The binder covers a helical face of a bacterial GNAT family N-acetyltransferase, the loop beside it, and a strand near the target's C-terminus.

Target: MSSEIQIRPALAGDADVIARFNALLAWETEGLRLEPETVLAGVRTALADPAKGRYFVAEHSGLVVGQLMHTREWSDWRNGDLWWIQSVFVDEPFRGRGVFRALFDHLQALARNDPDVAGLRLYVEHANARAKAVYASLGLRAAHYEVLESVWRNVPTAGASGAGATDSDAGAERLSGRGPGT

Starting binder: RYDLEFDQDGEFDVWLRGNSAFVWFQSDNADLFFYVDLDDRDRFEFDFYFADYDGRRNHARLRFRRR

The binder's second strand pairs with the target's E173–G177, while its third and fourth strands lie across the target helix bearing R20, A23, L24 and W27. All structures, and every verdict on binding, are computed rather than measured. Each variant is built on the parent sequence, the best design so far, which stays in place unless a variant improves on it.

## Variant 1

Problem: What does F12Y/L38Q do?

Solution: Predicted affinity decreases sharply. In the parent, F12 pairs its backbone with target G177, and loop residue L38 hardly reaches the target. The variant cannot be placed reliably, so contacts offer no explanation.

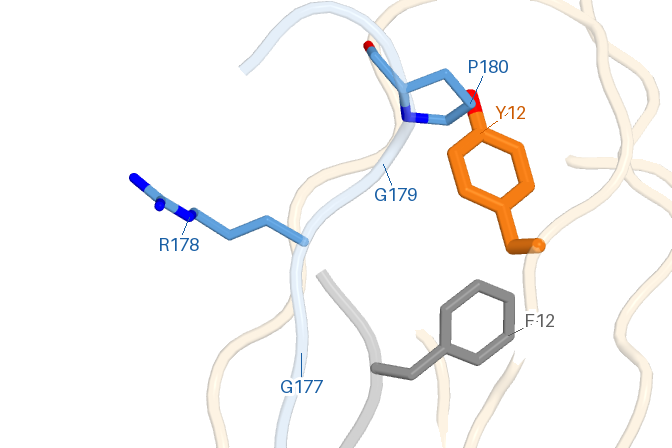
F12Y overlaid on the parent's pose near target G177–P180, with the old side chain gray, the new one orange and target residues blue. Only one of the repeated predictions is pictured each time, with dashes for its possible hydrogen bonds; the description keeps to bonds found in a majority of the models.

## Variant 2

Problem: How does F6Y/F22M/D39K fare?

Solution: Predicted binding is essentially unchanged. Y6 adds a hydrogen bond to the target's G179 backbone, and K39 has no lasting partner. M22 covers target A23, L24 and W27 as phenylalanine does, suggesting that this patch needs no aromatic ring.

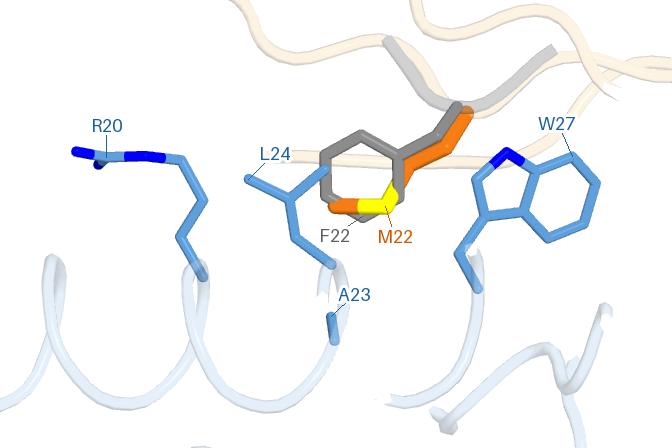
F22M beside target R20, A23, L24 and W27.

## Variant 3

Problem: And F6Y/V36I?

Solution: The modelled interface holds about level. The binder shifts and Y6 hydrogen-bonds to the target's G177–G179 backbone, while position 36 stays peripheral. Extra hydrogen bonds need not bring a net gain.

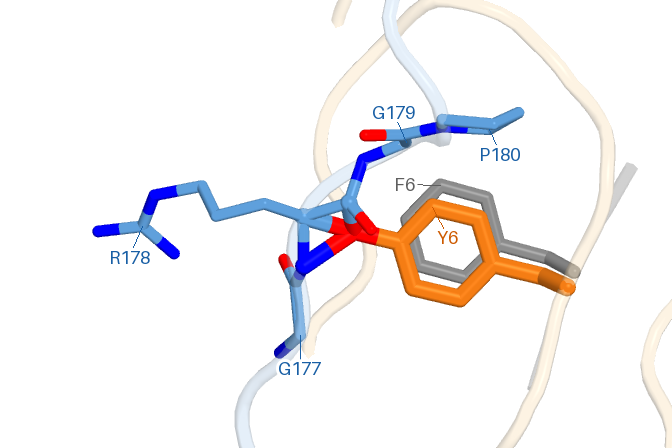
F6Y beside target G177–P180.

## Variant 4

Problem: What follows from F6V/F12V, in the first two strands?

Solution: The pair is predicted to strengthen binding and is carried forward. V6 gives up close contact with target G177–G179, but V12 keeps its backbone bond and now nestles against target G177. Binder Y2 and D9 gain hydrogen bonds to the target backbone. Smaller, strand-favoring valines may ease the pairing, though neither is tested alone.

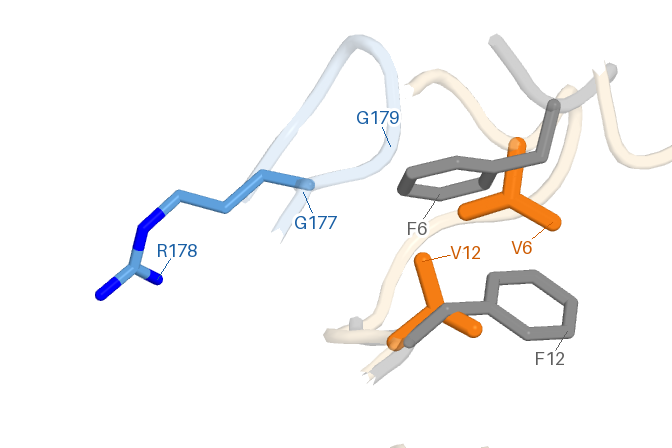
F6V/F12V beside target G177–G179.

## Variant 5

Problem: What about F33R, in the fourth strand?

Solution: Predicted binding is greatly reduced. F33 covers target A19, R20, A23 and P36; arginine keeps only P36 and forms a salt bridge with target D16. The charge pair apparently cannot replace nonpolar packing.

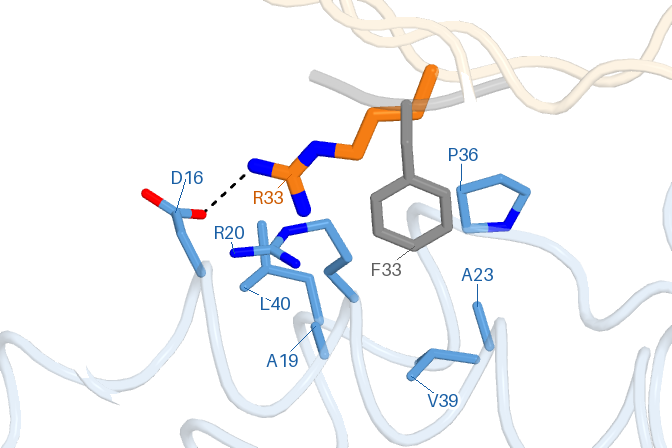
F33R among target D16, A19, R20, A23 and P36.

## Variant 6

Problem: Does L4V/G18H matter?

Solution: The modelled interface deteriorates. L4 spans target L175–G177, whereas the shorter valine reaches only L175, and binder Y2 loses its hold there. This may outweigh loop residue H18's new contact with target D167.

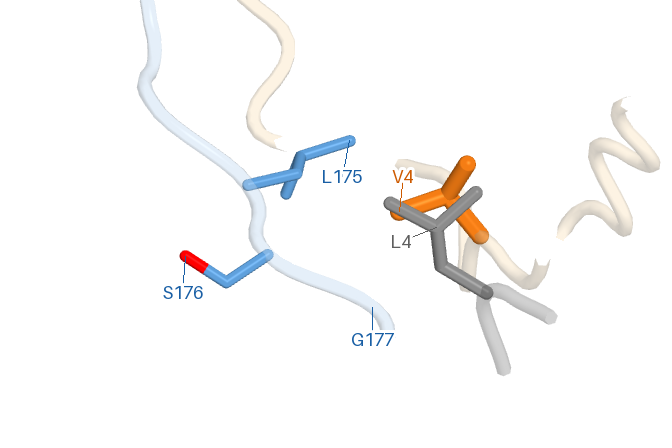
L4V beside target L175–G177.

## Variant 7

Problem: What comes of D7M/R17Q?

Solution: Predicted affinity decreases. R17 hydrogen-bonds to the backbone of target W27 and E28 and forms a salt bridge with target D167. Shorter, neutral glutamine merely rests against W27. Position 7 stays marginal, making R17Q the likelier cause.

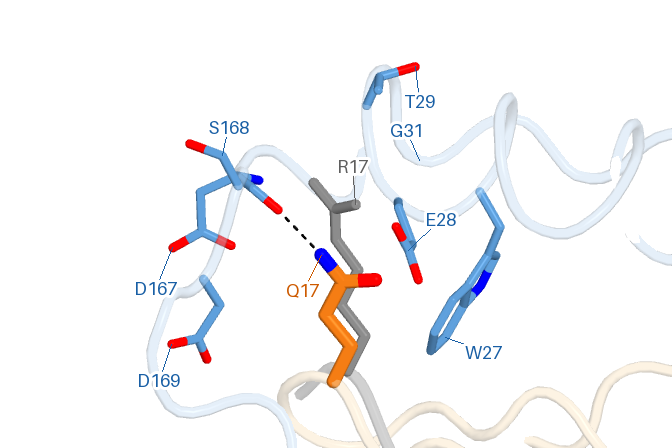
R17Q near target W27, E28, G31 and D167.

## Variant 8

Problem: How does the second strand take V12N/D13F/L16A?

Solution: The variant is far less likely to bind, by the model. Backbone bonds from positions 12 and 16 to target G177 and E173 vanish, as does D13's salt bridge with target R174. The binder shifts, its strand pairing apparently undone.

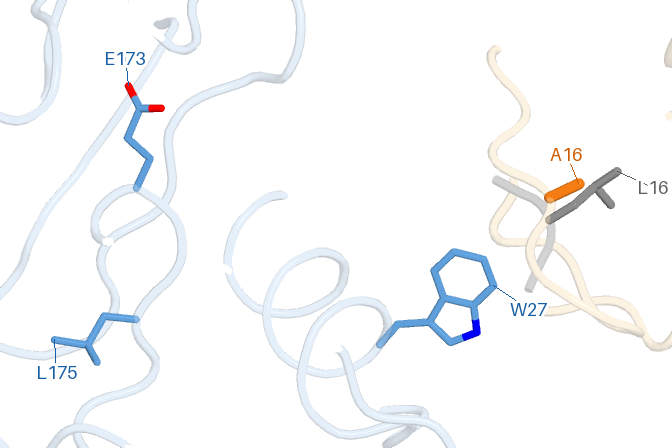
L16A near target W27, E173 and L175.

## Variant 9

Problem: What would you expect of F22H/F33L/D37E?

Solution: Predicted binding falls steeply, and no reliable arrangement emerges. The parent's two phenylalanines cover the target helix, and D37 pairs with target R33. Polar histidine and smaller leucine may thin that nonpolar cover, but the effects cannot be separated here.

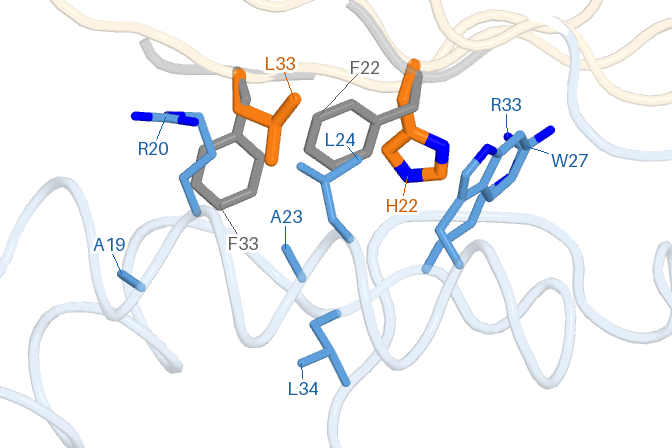
F22H/F33L overlaid on the parent's pose near target R20, A23, L24 and W27.

## Variant 10

Problem: Where does D13Q/Y35G lead?

Solution: The modelled interface deteriorates badly. Q13 loses aspartate's salt bridge with target R174 and hydrogen bond to S176. G35 loses tyrosine's packing against target W27, R33, L34 and A158, and its hydrogen bond to the L34 backbone. Either loss could be responsible.

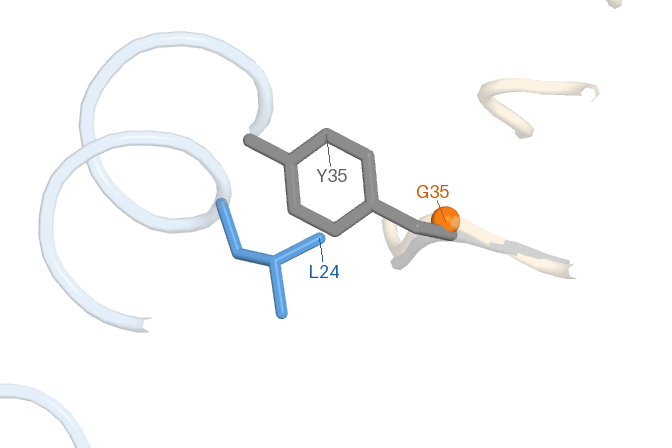
Y35G, with the old binder overlaid on the new pose and target L24 drawn.

## Variant 11

Problem: What does F33W do?

Solution: Predicted affinity increases, and W33 joins the parent sequence. Tryptophan retains target R20, A23 and P36 and trades A19 for V39. Given the arginine result, this site seems to reward a broad aromatic surface rather than length alone.

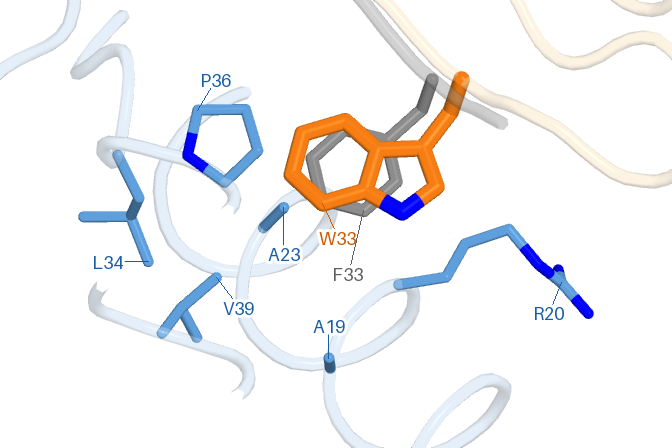
F33W among target A19, R20, A23, P36 and V39.

## Variant 12

Problem: How about W24F/F34L?

Solution: This is predicted to weaken binding. Third-strand position 24 still touches target R20, and position 34 has no lasting target contact before or after. Their contacts do not explain the decline.

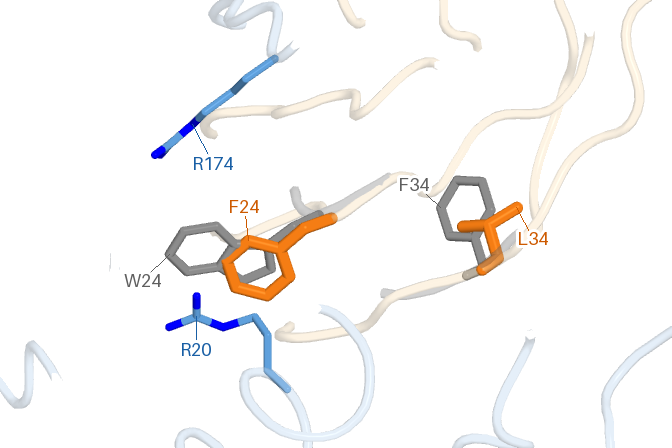
W24F/F34L with target R20 and R174.

## Variant 13

Problem: What happens with D37E alone?

Solution: Predicted binding stays about the same. Either acid forms the salt bridge with target R33, so the extra length seems tolerated. That points suspicion in variant 9 toward F22H/F33L.

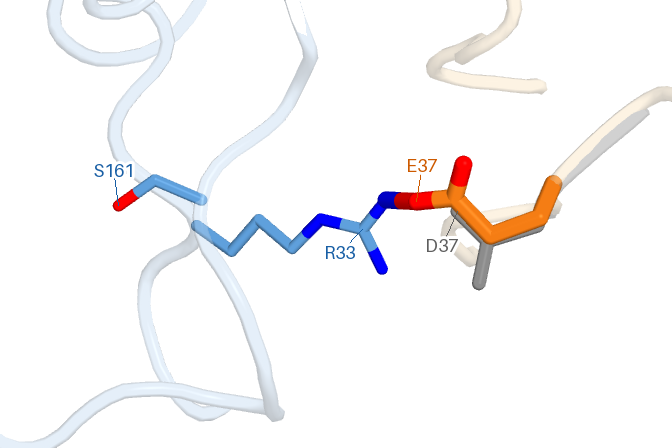
D37E near target R33 and S161.

## Variant 14

Problem: How does the third strand take F22L/W24T/Q26V?

Solution: The modelled interface improves, and all three changes are kept. L22 preserves contact with target A23, L24 and W27. T24 still meets target R20, and V26 joins it where glutamine had no lasting contact. Compact branched residues may fit well around that arginine, though none earns individual credit.

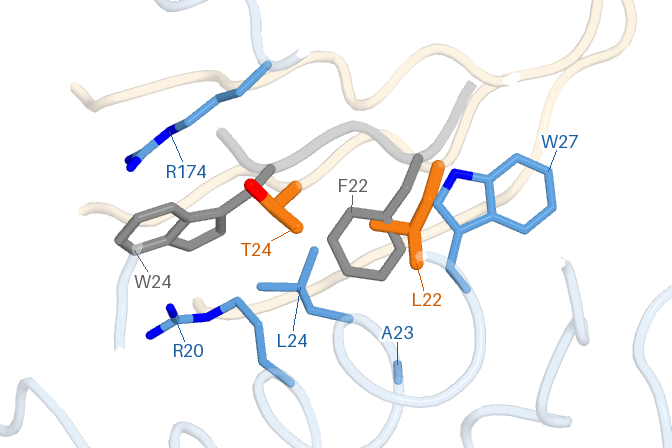
F22L/W24T beside target R20, A23, L24 and W27.

## Variant 15

Problem: Does the loop change Y53N matter?

Solution: Predicted affinity drops markedly. Y53 hydrogen-bonds to target D16, and asparagine is probably too short to do so. Binder R41 also loses its salt bridge with target E173, and binder F64 its contact with target L175.

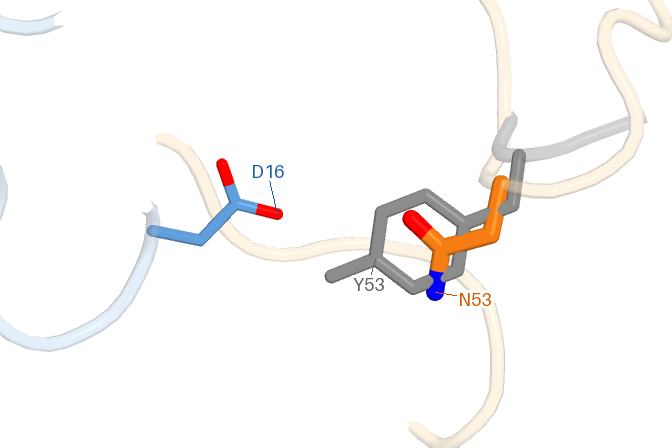
Y53N near target D16.

## Variant 16

Problem: What comes of Y2P/Q8V/L22V?

Solution: By the model, binding becomes much less likely. P2 loses tyrosine's contacts with target L175 and S176, V8 loses a glancing contact, and V22 no longer reaches target A23. The binder shifts and its L4 detaches, perhaps because proline disturbs the first strand.

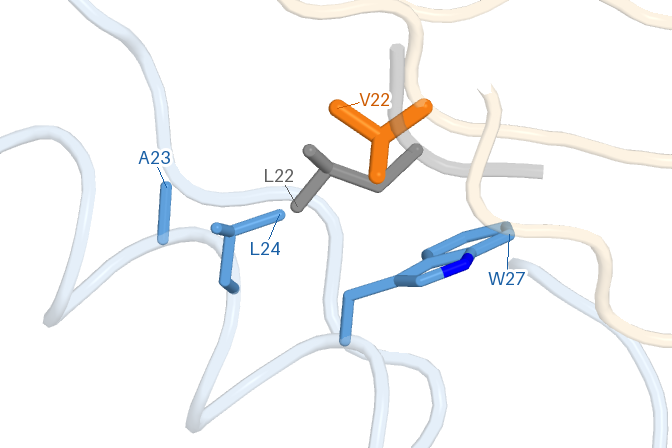
L22V beside target A23, L24 and W27.

## Variant 17

Problem: And Y2R/V12F/Y53F?

Solution: Predicted binding is greatly reduced. The binder shifts, and positions 2, 4 and 12 leave the target strand. F53 lacks the hydroxyl that bonds to target D16. With several anchors gone together, no single cause stands out.

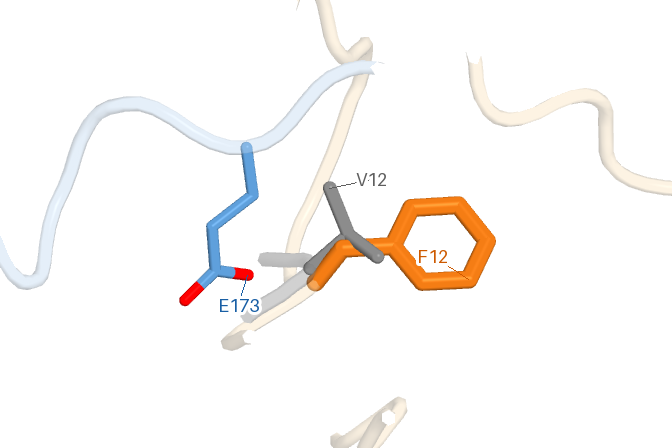
V12F, with the old binder overlaid on the new pose and target E173 drawn.

## Variant 18

Problem: What does L22F/D31T do?

Solution: It is predicted to weaken binding considerably. F22 touches the same target residues as leucine, but T31 loses aspartate's salt bridge with target R20, and binder V26 loses that arginine too. The missing charge is the likelier cause, since earlier parents accommodate F22.

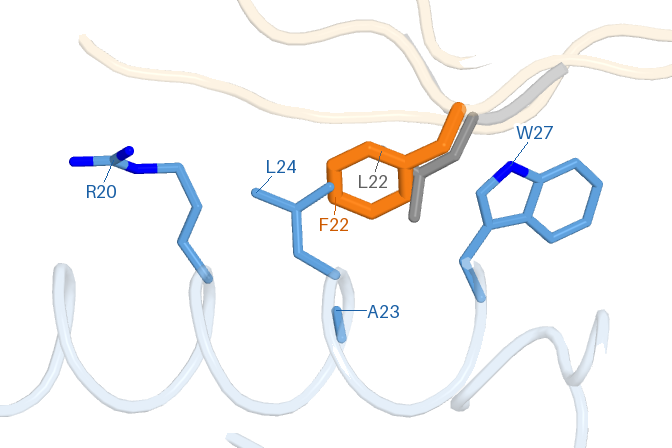
L22F beside target R20, A23, L24 and W27.

## What the target wants

The best design is variant 14, carrying F6V/F12V/F22L/W24T/Q26V/F33W. Its interface is modelled with confidence, and its predicted binding is far better than the starting binder's.

Final binder: RYDLEVDQDGEVDVWLRGNSALVTFVSDNADLWFYVDLDDRDRFEFDFYFADYDGRRNHARLRFRRR

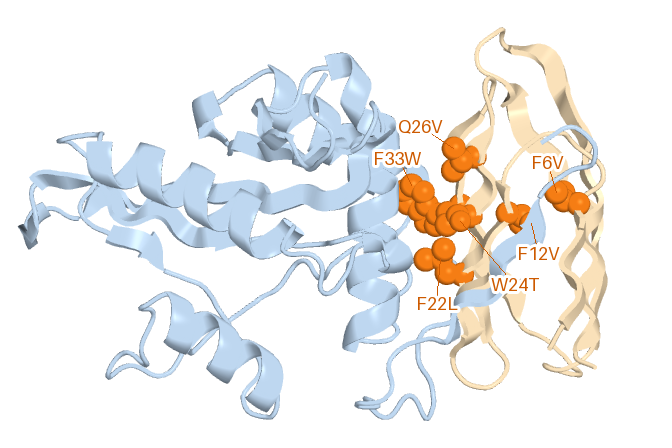
The final complex, with the target pale blue, the binder pale orange and side chains that differ from the start as orange spheres.

Along the target strand, the predictions favor backbone pairing through binder V12, V14 and L16, flanked by Y2 and L4, with valines at 6 and 12 preferred to a pair of phenylalanines. Over the helices and adjoining loop, they favor a nonpolar binder residue at 22, the combination L22/T24/V26, tryptophan at 33 and tyrosine at 35.

They also favor keeping polar partners: binder acids at 13, 31 and 37 for target R174, R20 and R33 respectively, binder R17 for the target backbone at W27 and E28, and binder Y53 for target D16. They argue against arginine at 33, asparagine at 53, and combinations that strip away these partners or loosen the strand pairing.